Student: The target is the addiction module antidote protein of the HigA family, from bacteria.

Target sequence: MIPTNRRLTHPGTILKEMYLKPQDVSLRALSEAAGISRKHLSRIVNGHVGISPEVAMKLAAALDTTPELWINAQRNVDMYDARQRLSEWKPTRVFGELQPLEGEARTAGRKSERR

Starting minibinder sequence: MFNAKDIIKFQKLLKKLNGGPDSGEEALDKIKKLLKKIKKESPALLEIFEDYAKIFVNRKEFKKFLKKLQ

The predicted pose of the binder on its target:
């Protein structure tokens, strides 16, 4: 079987399904406990906005988790999304070996093409 | 029936595995059993639980198990 590269679960879905629903925690209650607006939490839960490090720390404190849970869940989605955007992208040059200084004084001539 | 208590148990087992490699084999077996239960009883949730578990567990044998479970 060829594995499919599917989009990973958004941290907002993890928040909803693993933390809010099982304990019947409302967005209002979490908002009050964590100091995050209900509108912001709603957007997170619905997958419309990601979790910043500050929000990760607040959720961790309120839900008795580590901040790393939220940061890593967000990183996994962000990395997947970036890979999809860059699926046909290649760098103009790869560094990692010693380069002759005469041949490669700088790469400035290629910076404007990377935008 | 898969319920809120099962989800809380799942969370606790995953935290136990992340705490070290020593006595985690029993917890890993229980996590695998719960994932099989989810596949049977609430298959729409399976991917969510797999992705959640992968945040806590970075073990080759567990990744193999997840691929076979699909």
């Amino acid at each position: 079987m060829i594995p499919t590269n599917r989009r990973l679960t958004h941290p907002g879905t993890i928040l909803k399904e693993m933390y809010l629903k099982p304990q019947d925690v409302s967005l209002r209650a979490l908002s009050e406990a964590a100091g995050i607006s209900r509108k912001h939490l709603s957007r997170i839960v619905n997958g419309h906005v990601g979790i910043s490090p500050e929000v990760a720390m607040k959720l961790a404190a309120a839900l008795d988790t580590t901040p790393e849970l939220w940061i890593n869940a967000q990183r996994n989605v962000d990395m997947y999304d970036a890979r999809q955007r860059l699926s046909e992208w290649k760098p103009t040059r790869v560094f990692g070996e010693l380069q002759p200084l005469e041949g490669e004084a700088r790469t400035a001539g290629r910076k404007s093409e990377r935008r | 029936m898969f319920n809120a208590k099962d989800i809380i148990k799942f969370q606790k087992l995953l935290k136990k595995l992340n705490g070290g490699p020593d006595s985690g084999e029993e917890a890993l077996d229980k996590i695998k059993k719960l994932l099989k239960k989810i596949k049977k009883e609430s298959p729409a949730l399976l991917e969510i639980f797999e992705d959640y578990a992968k945040i806590f567990v970075n073990r080759k044998e567990f990744k193999k198990f997840l691929k076979k479970l699909q």

Tutor: Every structure and binding outcome here comes from prediction, and none is measured.

Student: Do the binder mutations Ile48Asn, Asp51His, Tyr52Val and Phe56Ile together weaken or strengthen its grip?

Tutor: They weaken the predicted grip greatly. In the starting design, our reference, all four positions lie on helix 3. Binder Asp51 forms a salt bridge with target Arg6 and hydrogen bonds to target Thr9, while binder Ile48, Tyr52 and Phe56 cover a surface that includes target Thr13, Ile14, Met18 and Leu69. The mutant cannot be placed reliably on the target, so its contacts are unknown.

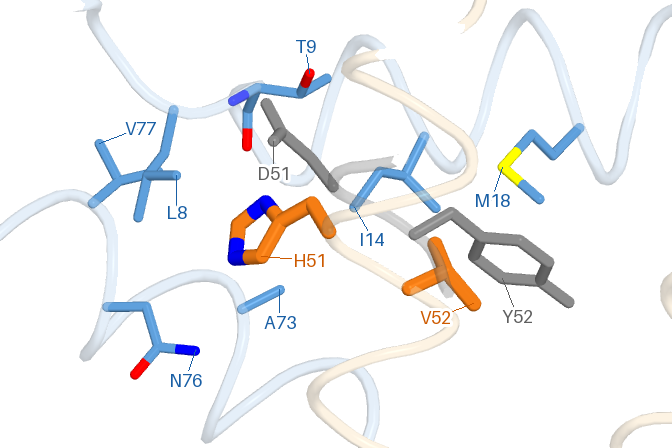
Asp51His and Tyr52Val, with old side chains gray, new ones orange and target residues blue, including Leu8, Thr9, Ile14 and Met18. Dashes in these pictures mark polar contacts in a single prediction; the text counts only contacts that most of the models share.

Student: Is the mutant with Leu45Met, Ile48Tyr, Lys54Val and Phe56Leu a stronger binder?

Tutor: No, it's predicted to be far weaker. Binder Met45 leans more fully on target Glu17, and binder Val54 meets target Ile2. The binder's Tyr48 and Leu56 keep their predecessors' partners. A change of shape may spoil the fit, but the contacts don't explain so large a loss.

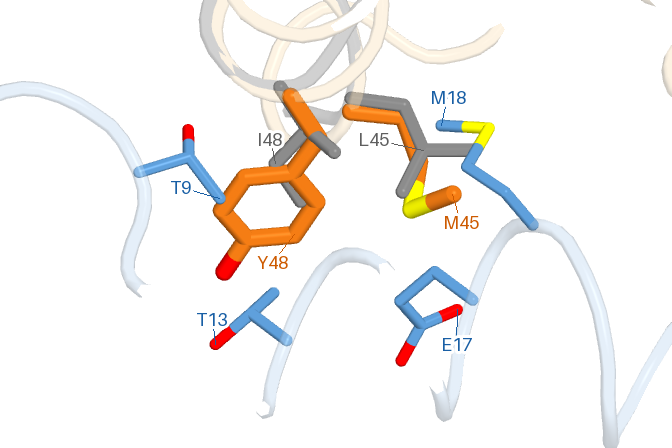
Ile48Tyr and Leu45Met beside target Thr9, Thr13, Glu17 and Met18.

Student: Say what Lys54Val alone does to the interaction.

Tutor: It tightens the modelled interaction, and this mutant becomes the reference. Binder Lys54, on helix 3, holds a positive charge near target Arg6. Valine probably relieves that repulsion while offering target Ile2 a nonpolar partner. Binder Lys15 also gains a salt bridge with target Asp64. This suggests that the previous mutant's loss involves its other three mutations.

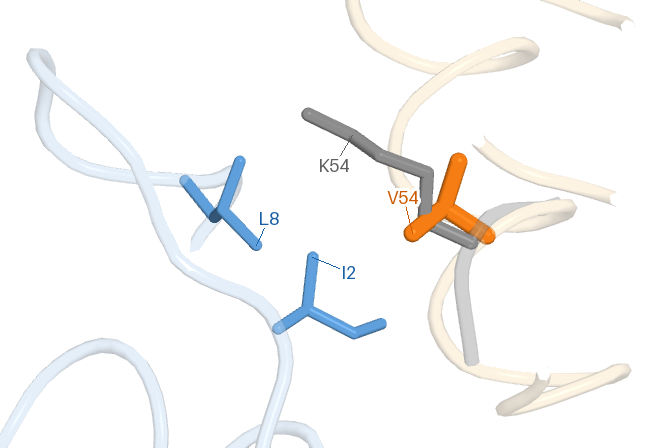
Lys54Val with target Ile2 and Leu8.

Student: Is binding impaired by Glu47Met, Val54Phe, Phe56Ile and Lys63Gln?

Tutor: Yes, predicted binding is impaired. Binder Met47 still touches target Arg6 but cannot form glutamate's salt bridge. Binder Phe54 reaches target Met1 as well as Ile2, while binder Gln63 nearly loses touch with that isoleucine. The bonds from binder Lys15 to target Asp64 also disappear. The lost charge pairs may matter, though no mutation is isolated.

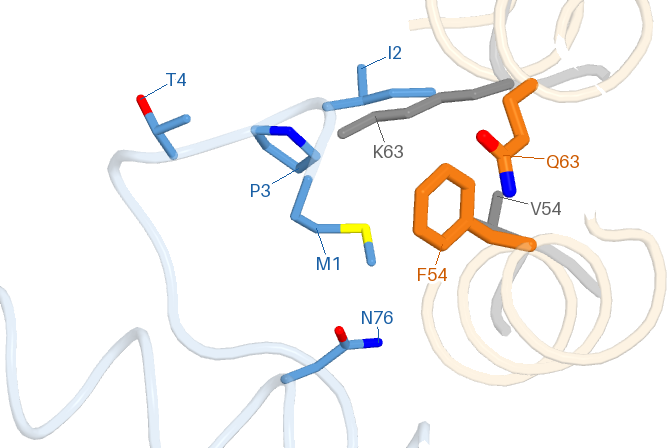
Val54Phe and Lys63Gln near target Met1, Ile2, Pro3, Thr4 and Asn76.

Student: Up, down, or flat: binding after Ala4Lys?

Tutor: Flat, by prediction, so the reference stays. On binder helix 1, lysine keeps alanine's contact with target Pro22 and adds a salt bridge to target Asp24. Meanwhile, binder Lys15 loses its hydrogen bond to the backbone of target Asp64. The two may cancel, or competition from water may leave the new bridge worth little.

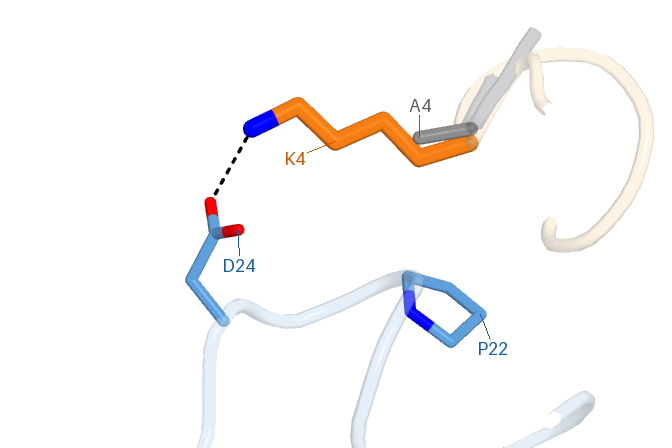
Ala4Lys beside target Pro22 and Asp24.

Student: Do Ile8Thr, Glu47Tyr, Asp51Phe and Lys63Asn weaken or strengthen the grip?

Tutor: They weaken it severely in the prediction, which finds no dependable bound arrangement. In the reference, binder Glu47 and Asp51 both pair with target Arg6, and the aspartate also hydrogen bonds to target Thr9. Replacing both acids with bulky rings plausibly dismantles that polar anchor, although the other two mutations may contribute.

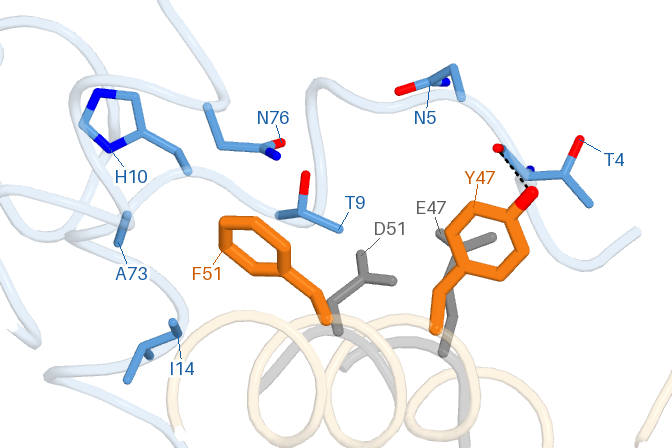
Asp51Phe and Glu47Tyr with target residues including Thr4, Asn5, Thr9 and His10.

Student: Is the Tyr52Phe mutant a stronger binder?

Tutor: No, it's expected to be weaker. The ring still nestles among target Ile14, Met18, Tyr19 and Leu69, but without the hydroxyl it loses the hydrogen bond to target Tyr19. As this is the only mutation, that bond very likely contributes.

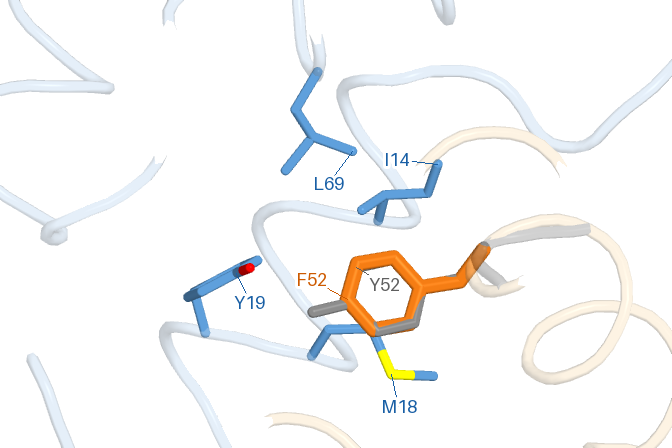
Tyr52Phe among target Ile14, Met18, Tyr19 and Leu69.

Student: Say what Asn58Leu with Lys63Ser does to the interaction.

Tutor: The pair loosens the computed interaction. Binder Lys63, on helix 4, rests against target Ile2, whereas the short serine finds no lasting partner. Binder loop residue 58 only grazes the target in either form, and binder Ile55 loses contact with target Leu8. Reduced packing is a plausible cause.

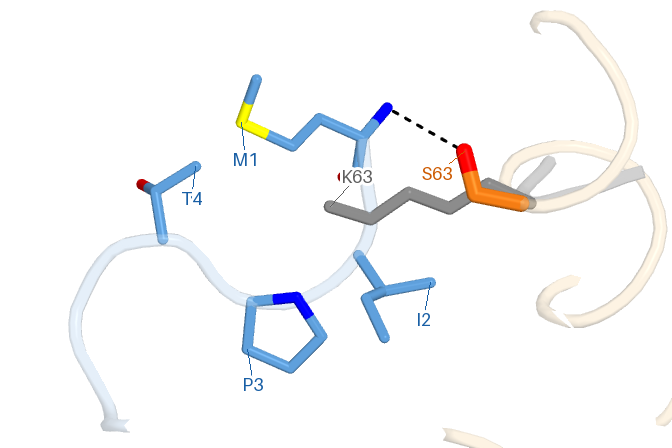
Lys63Ser near target Met1, Ile2, Pro3 and Thr4.

Student: Is binding impaired by Glu47Arg, Phe49Met, Val54Tyr and Ile55Ala?

Tutor: Not at all; predicted binding is enhanced, and all four enter the reference. Binder Ala55 gives up target Leu8, but its backbone now hydrogen bonds to target Asn72. Binder Tyr54 lies against target Asn76 instead of Ile2, and binder Met49 keeps the contact with target Met18. Helix 3 may sit better, enough to offset binder Arg47 facing target Arg6 with a like charge, but the credit belongs to the set.

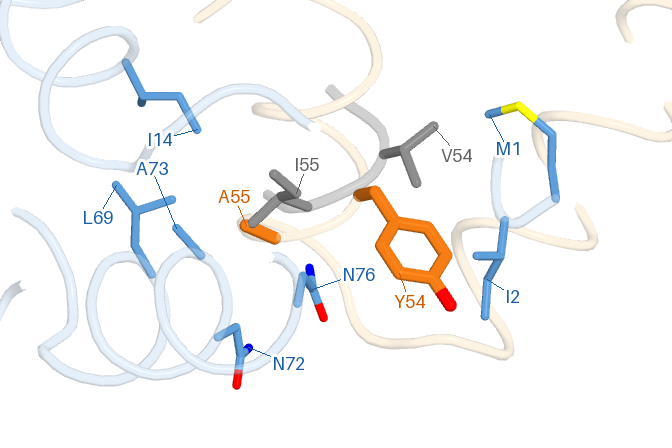
Ile55Ala and Val54Tyr with target residues including Ile2, Asn72, Ala73 and Asn76.

Student: Up, down, or flat: binding after Ala4Lys with Lys63His?

Tutor: Up, in the prediction, making this the new reference. Binder Lys4 again bridges to target Asp24, and binder Ile48 gains contact with target Met18. Binder residue 63 has no lasting target contact before or after. Since Ala4Lys alone is neutral on an earlier reference, the gain could reflect the histidine, the pairing or the changed background.

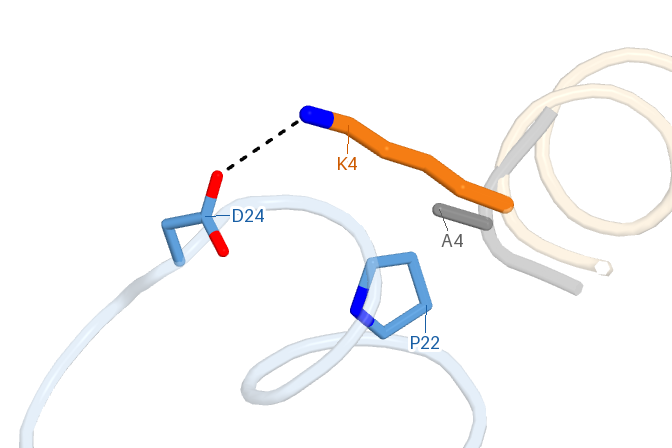
Ala4Lys with target Pro22 and Asp24.

Student: Does Gln11Val weaken or strengthen the grip?

Tutor: It weakens the modelled grip. Binder Gln11, on helix 1, hydrogen bonds to the backbone of target Met18 and touches target Tyr19. Valine keeps the touch, but its side chain cannot make the bond. New contacts elsewhere, including a salt bridge from binder Glu50 to target Arg6, apparently fail to compensate.

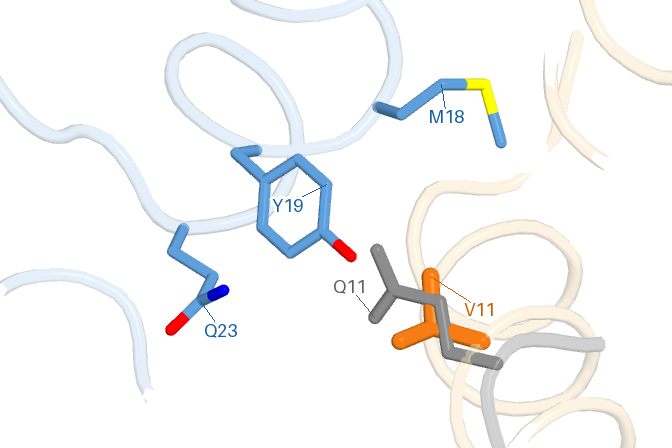
Gln11Val beside target Met18, Tyr19 and Gln23.

Student: Is the mutant with Lys4Arg, Asp51Val, Phe56Val and Asn58Glu a stronger binder?

Tutor: No, it's computed to be much weaker. Binder Val51 still touches target Leu8 and Thr9, but loses the hydrogen bonds to that threonine and the salt bridge to target Arg6. Binder Arg4 trades the bridge to target Asp24 for a backbone bond at target Pro22. Binder Val56 stays on target Leu69, and binder Glu58 bonds to target Asn72. Losing the aspartate is the leading suspect, though unproven.

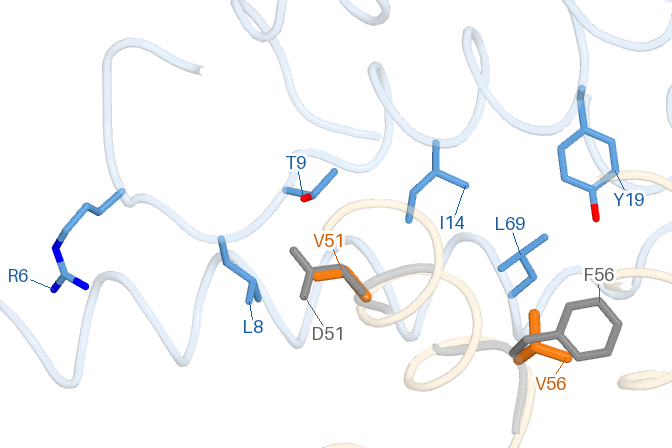
Asp51Val and Phe56Val with target residues including Arg6, Leu8, Thr9 and Leu69.

Student: Say what Leu45Asn, Arg47His, Ile48Gln and Glu50Gln do to the interaction.

Tutor: They loosen it, according to the prediction. Binder Ile48 fits against target Thr9, Thr13, Glu17 and Met18, whereas glutamine merely brushes them. Binder His47 removes the like-charge pairing with target Arg6, but the lost nonpolar packing probably outweighs any relief. The other two positions have little or no target contact.

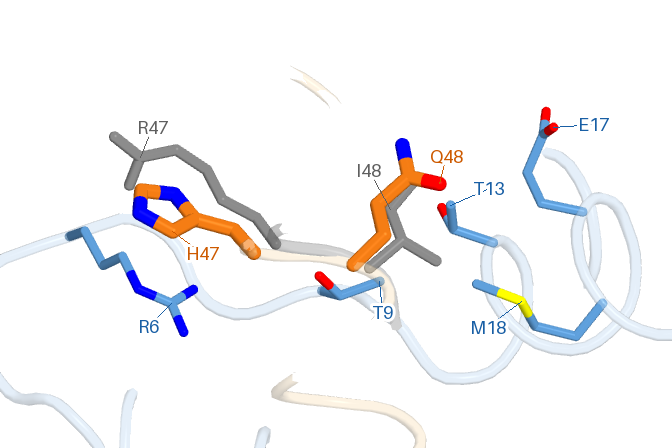
Ile48Gln and Arg47His near target Arg6, Thr9, Thr13, Glu17 and Met18.

Student: Is binding impaired by Ile7Val, Ala27Ile, Arg47Lys and Ala55Phe?

Tutor: No, predicted binding is preserved, and the reference stands. Binder Val7 keeps target Met18 and Pro22, binder Lys47 still touches target Arg6, and binder Ile27 has no steady partner. Binder Phe55 adds contacts with target Leu8 and Asn76 but lacks alanine's backbone bond, and binder Tyr54 loses target Asn76. Gains and losses seem to balance.

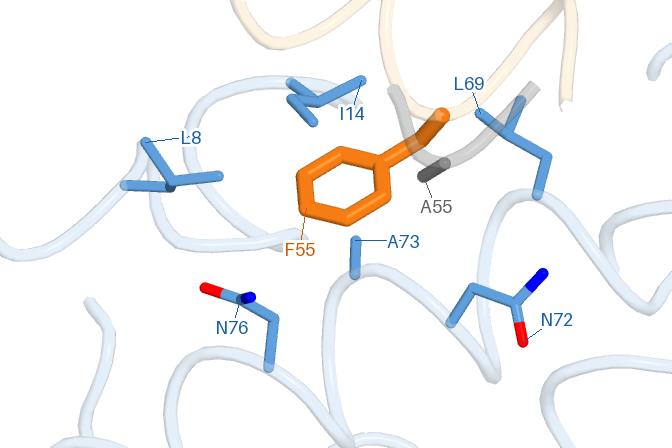
Ala55Phe among target residues including Leu8, Asn72, Ala73 and Asn76.

Student: Up, down, or flat: binding after Leu45Met with Gln70Asp?

Tutor: Down, as modelled. Neither original residue holds on to the target, nor does the new aspartate. Binder Met45 skims target Glu17 and Met18, while binder Ile48 loses its contact with the latter. The methionine may disturb its neighbor, but the contacts offer only a thin explanation.

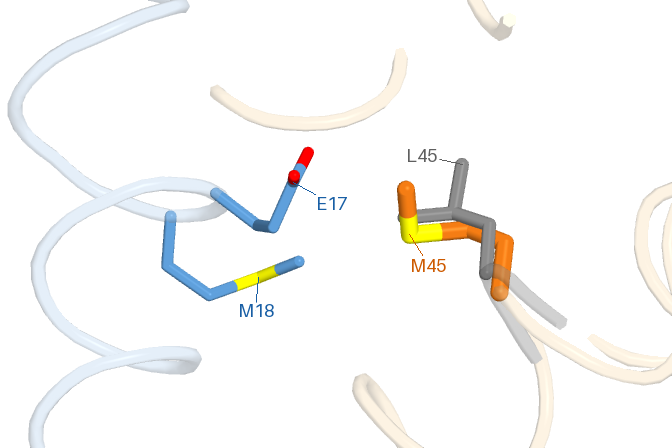
Leu45Met beside target Glu17 and Met18.

Student: Do Leu45Lys, Arg47Met, Tyr52Leu and Asn58Tyr weaken or strengthen the grip?

Tutor: They weaken the predicted grip sharply. Binder Leu52 touches the same four target residues as tyrosine, but has neither the flat ring nor the hydrogen bond to target Tyr19. Binder Met47 stays against target Arg6, while binder Lys45 and Tyr58 make no lasting contact. Tyr52Leu probably contributes, given the Tyr52Phe result, but may not explain the whole drop.

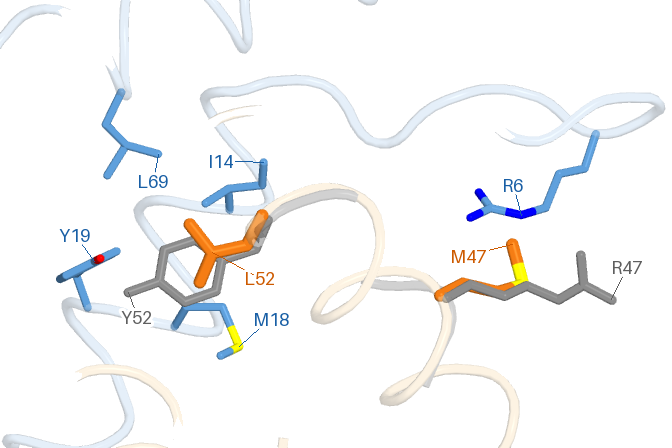
Tyr52Leu and Arg47Met with target Arg6, Ile14, Met18, Tyr19 and Leu69.

Student: Is the mutant with Arg47Leu, Ile48Thr, Asp51Asn and Tyr52Asp a stronger binder?

Tutor: No, it's predicted to be far weaker, with no trustworthy complex from which to read contacts. Asp51Asn removes the charge that pairs with target Arg6, Ile48Thr shrinks a packing side chain, and Tyr52Asp puts a charge where a ring meets largely nonpolar target residues. Any of these could be costly.

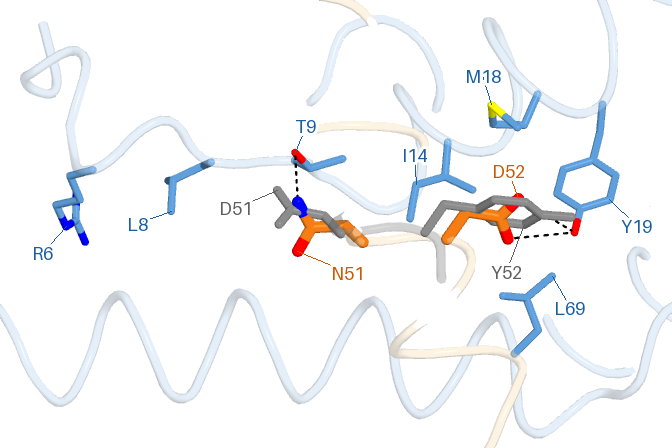
Tyr52Asp and Asp51Asn with target residues including Arg6, Thr9, Met18 and Tyr19.

Student: Say what Ser23Asp does to the interaction.

Tutor: Nothing notable; the computed interaction holds, and the reference keeps its serine. Neither side chain makes a lasting target contact from this binder loop, which fits the lack of effect.

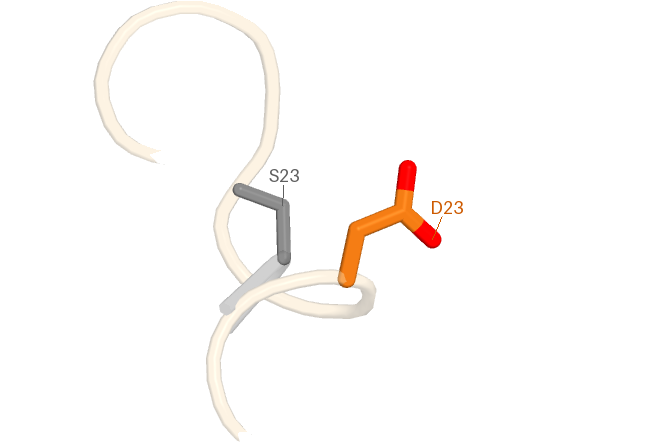
Ser23Asp, with no target residue close enough to be drawn.

Student: Is binding impaired by Tyr52Phe with Asn58Pro?

Tutor: Yes, it's expected to be impaired. Binder Phe52 again keeps the packing and loses the hydrogen bond to target Tyr19, while binder Pro58 only brushes target Asn72. The missing hydroxyl could suffice, so proline's own effect is unclear.

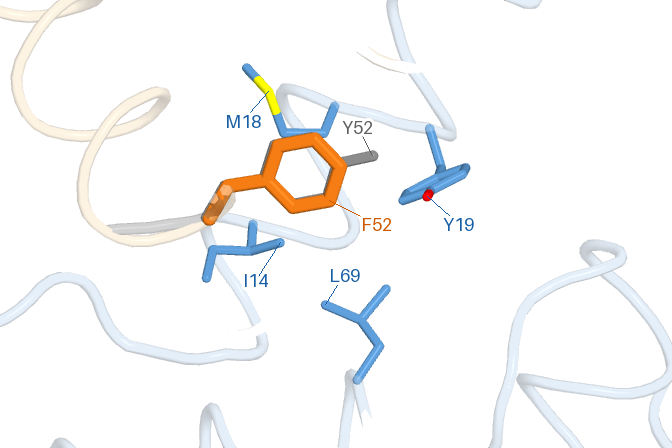
Tyr52Phe beside target Ile14, Met18, Tyr19 and Leu69.

Student: Which design is best overall?

Tutor: The reference carrying Ala4Lys, Glu47Arg, Phe49Met, Lys54Tyr (by way of valine), Ile55Ala and Lys63His. It is predicted to bind far better than the start, with a confidently modelled interface.

Final sequence: MFNKKDIIKFQKLLKKLNGGPDSGEEALDKIKKLLKKIKKESPALLRIMEDYAYAFVNRKEFHKFLKKLQ

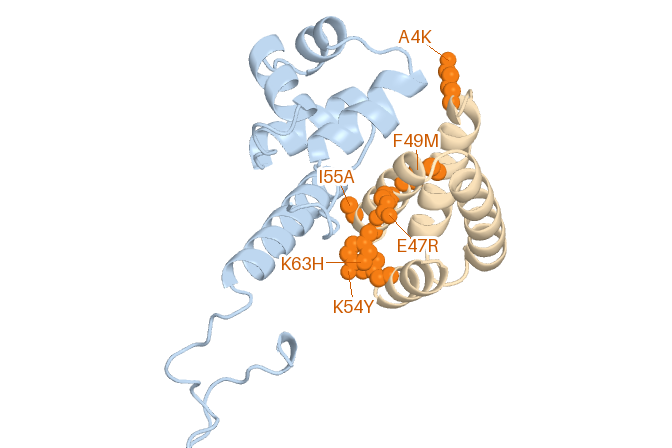
The final complex, with the target pale blue, the binder pale orange and side chains that differ from the start as orange spheres.

Student: What does this target want from a binder?

Tutor: The predictions favor an interface centered on binder helix 3. Binder Tyr52 supplies a ring for target Ile14, Met18 and Leu69, plus a hydroxyl for target Tyr19. Binder Asp51 offers a carboxylate to target Arg6 and Thr9, while binder Ile48 and Phe56 add nonpolar packing on either side. Every mutant replacing any of those last three fares worse, though always alongside other mutations.

On binder helix 1, they favor Gln11 for its bond to the target backbone and an aliphatic residue at position 7, with Lys4 beneficial only in combination. Binder position 54 does better with valine than lysine, and tyrosine serves there in company with Arg47, Met49 and Ala55. Binder positions 47 and 55 appear to tolerate quite different side chains.

The predictions argue against lysine at binder position 54, polar replacements for binder Ile48, and stripping the hydrogen-bonding groups from binder Gln11, Asp51 or Tyr52, even when the substitute still touches the same target surface.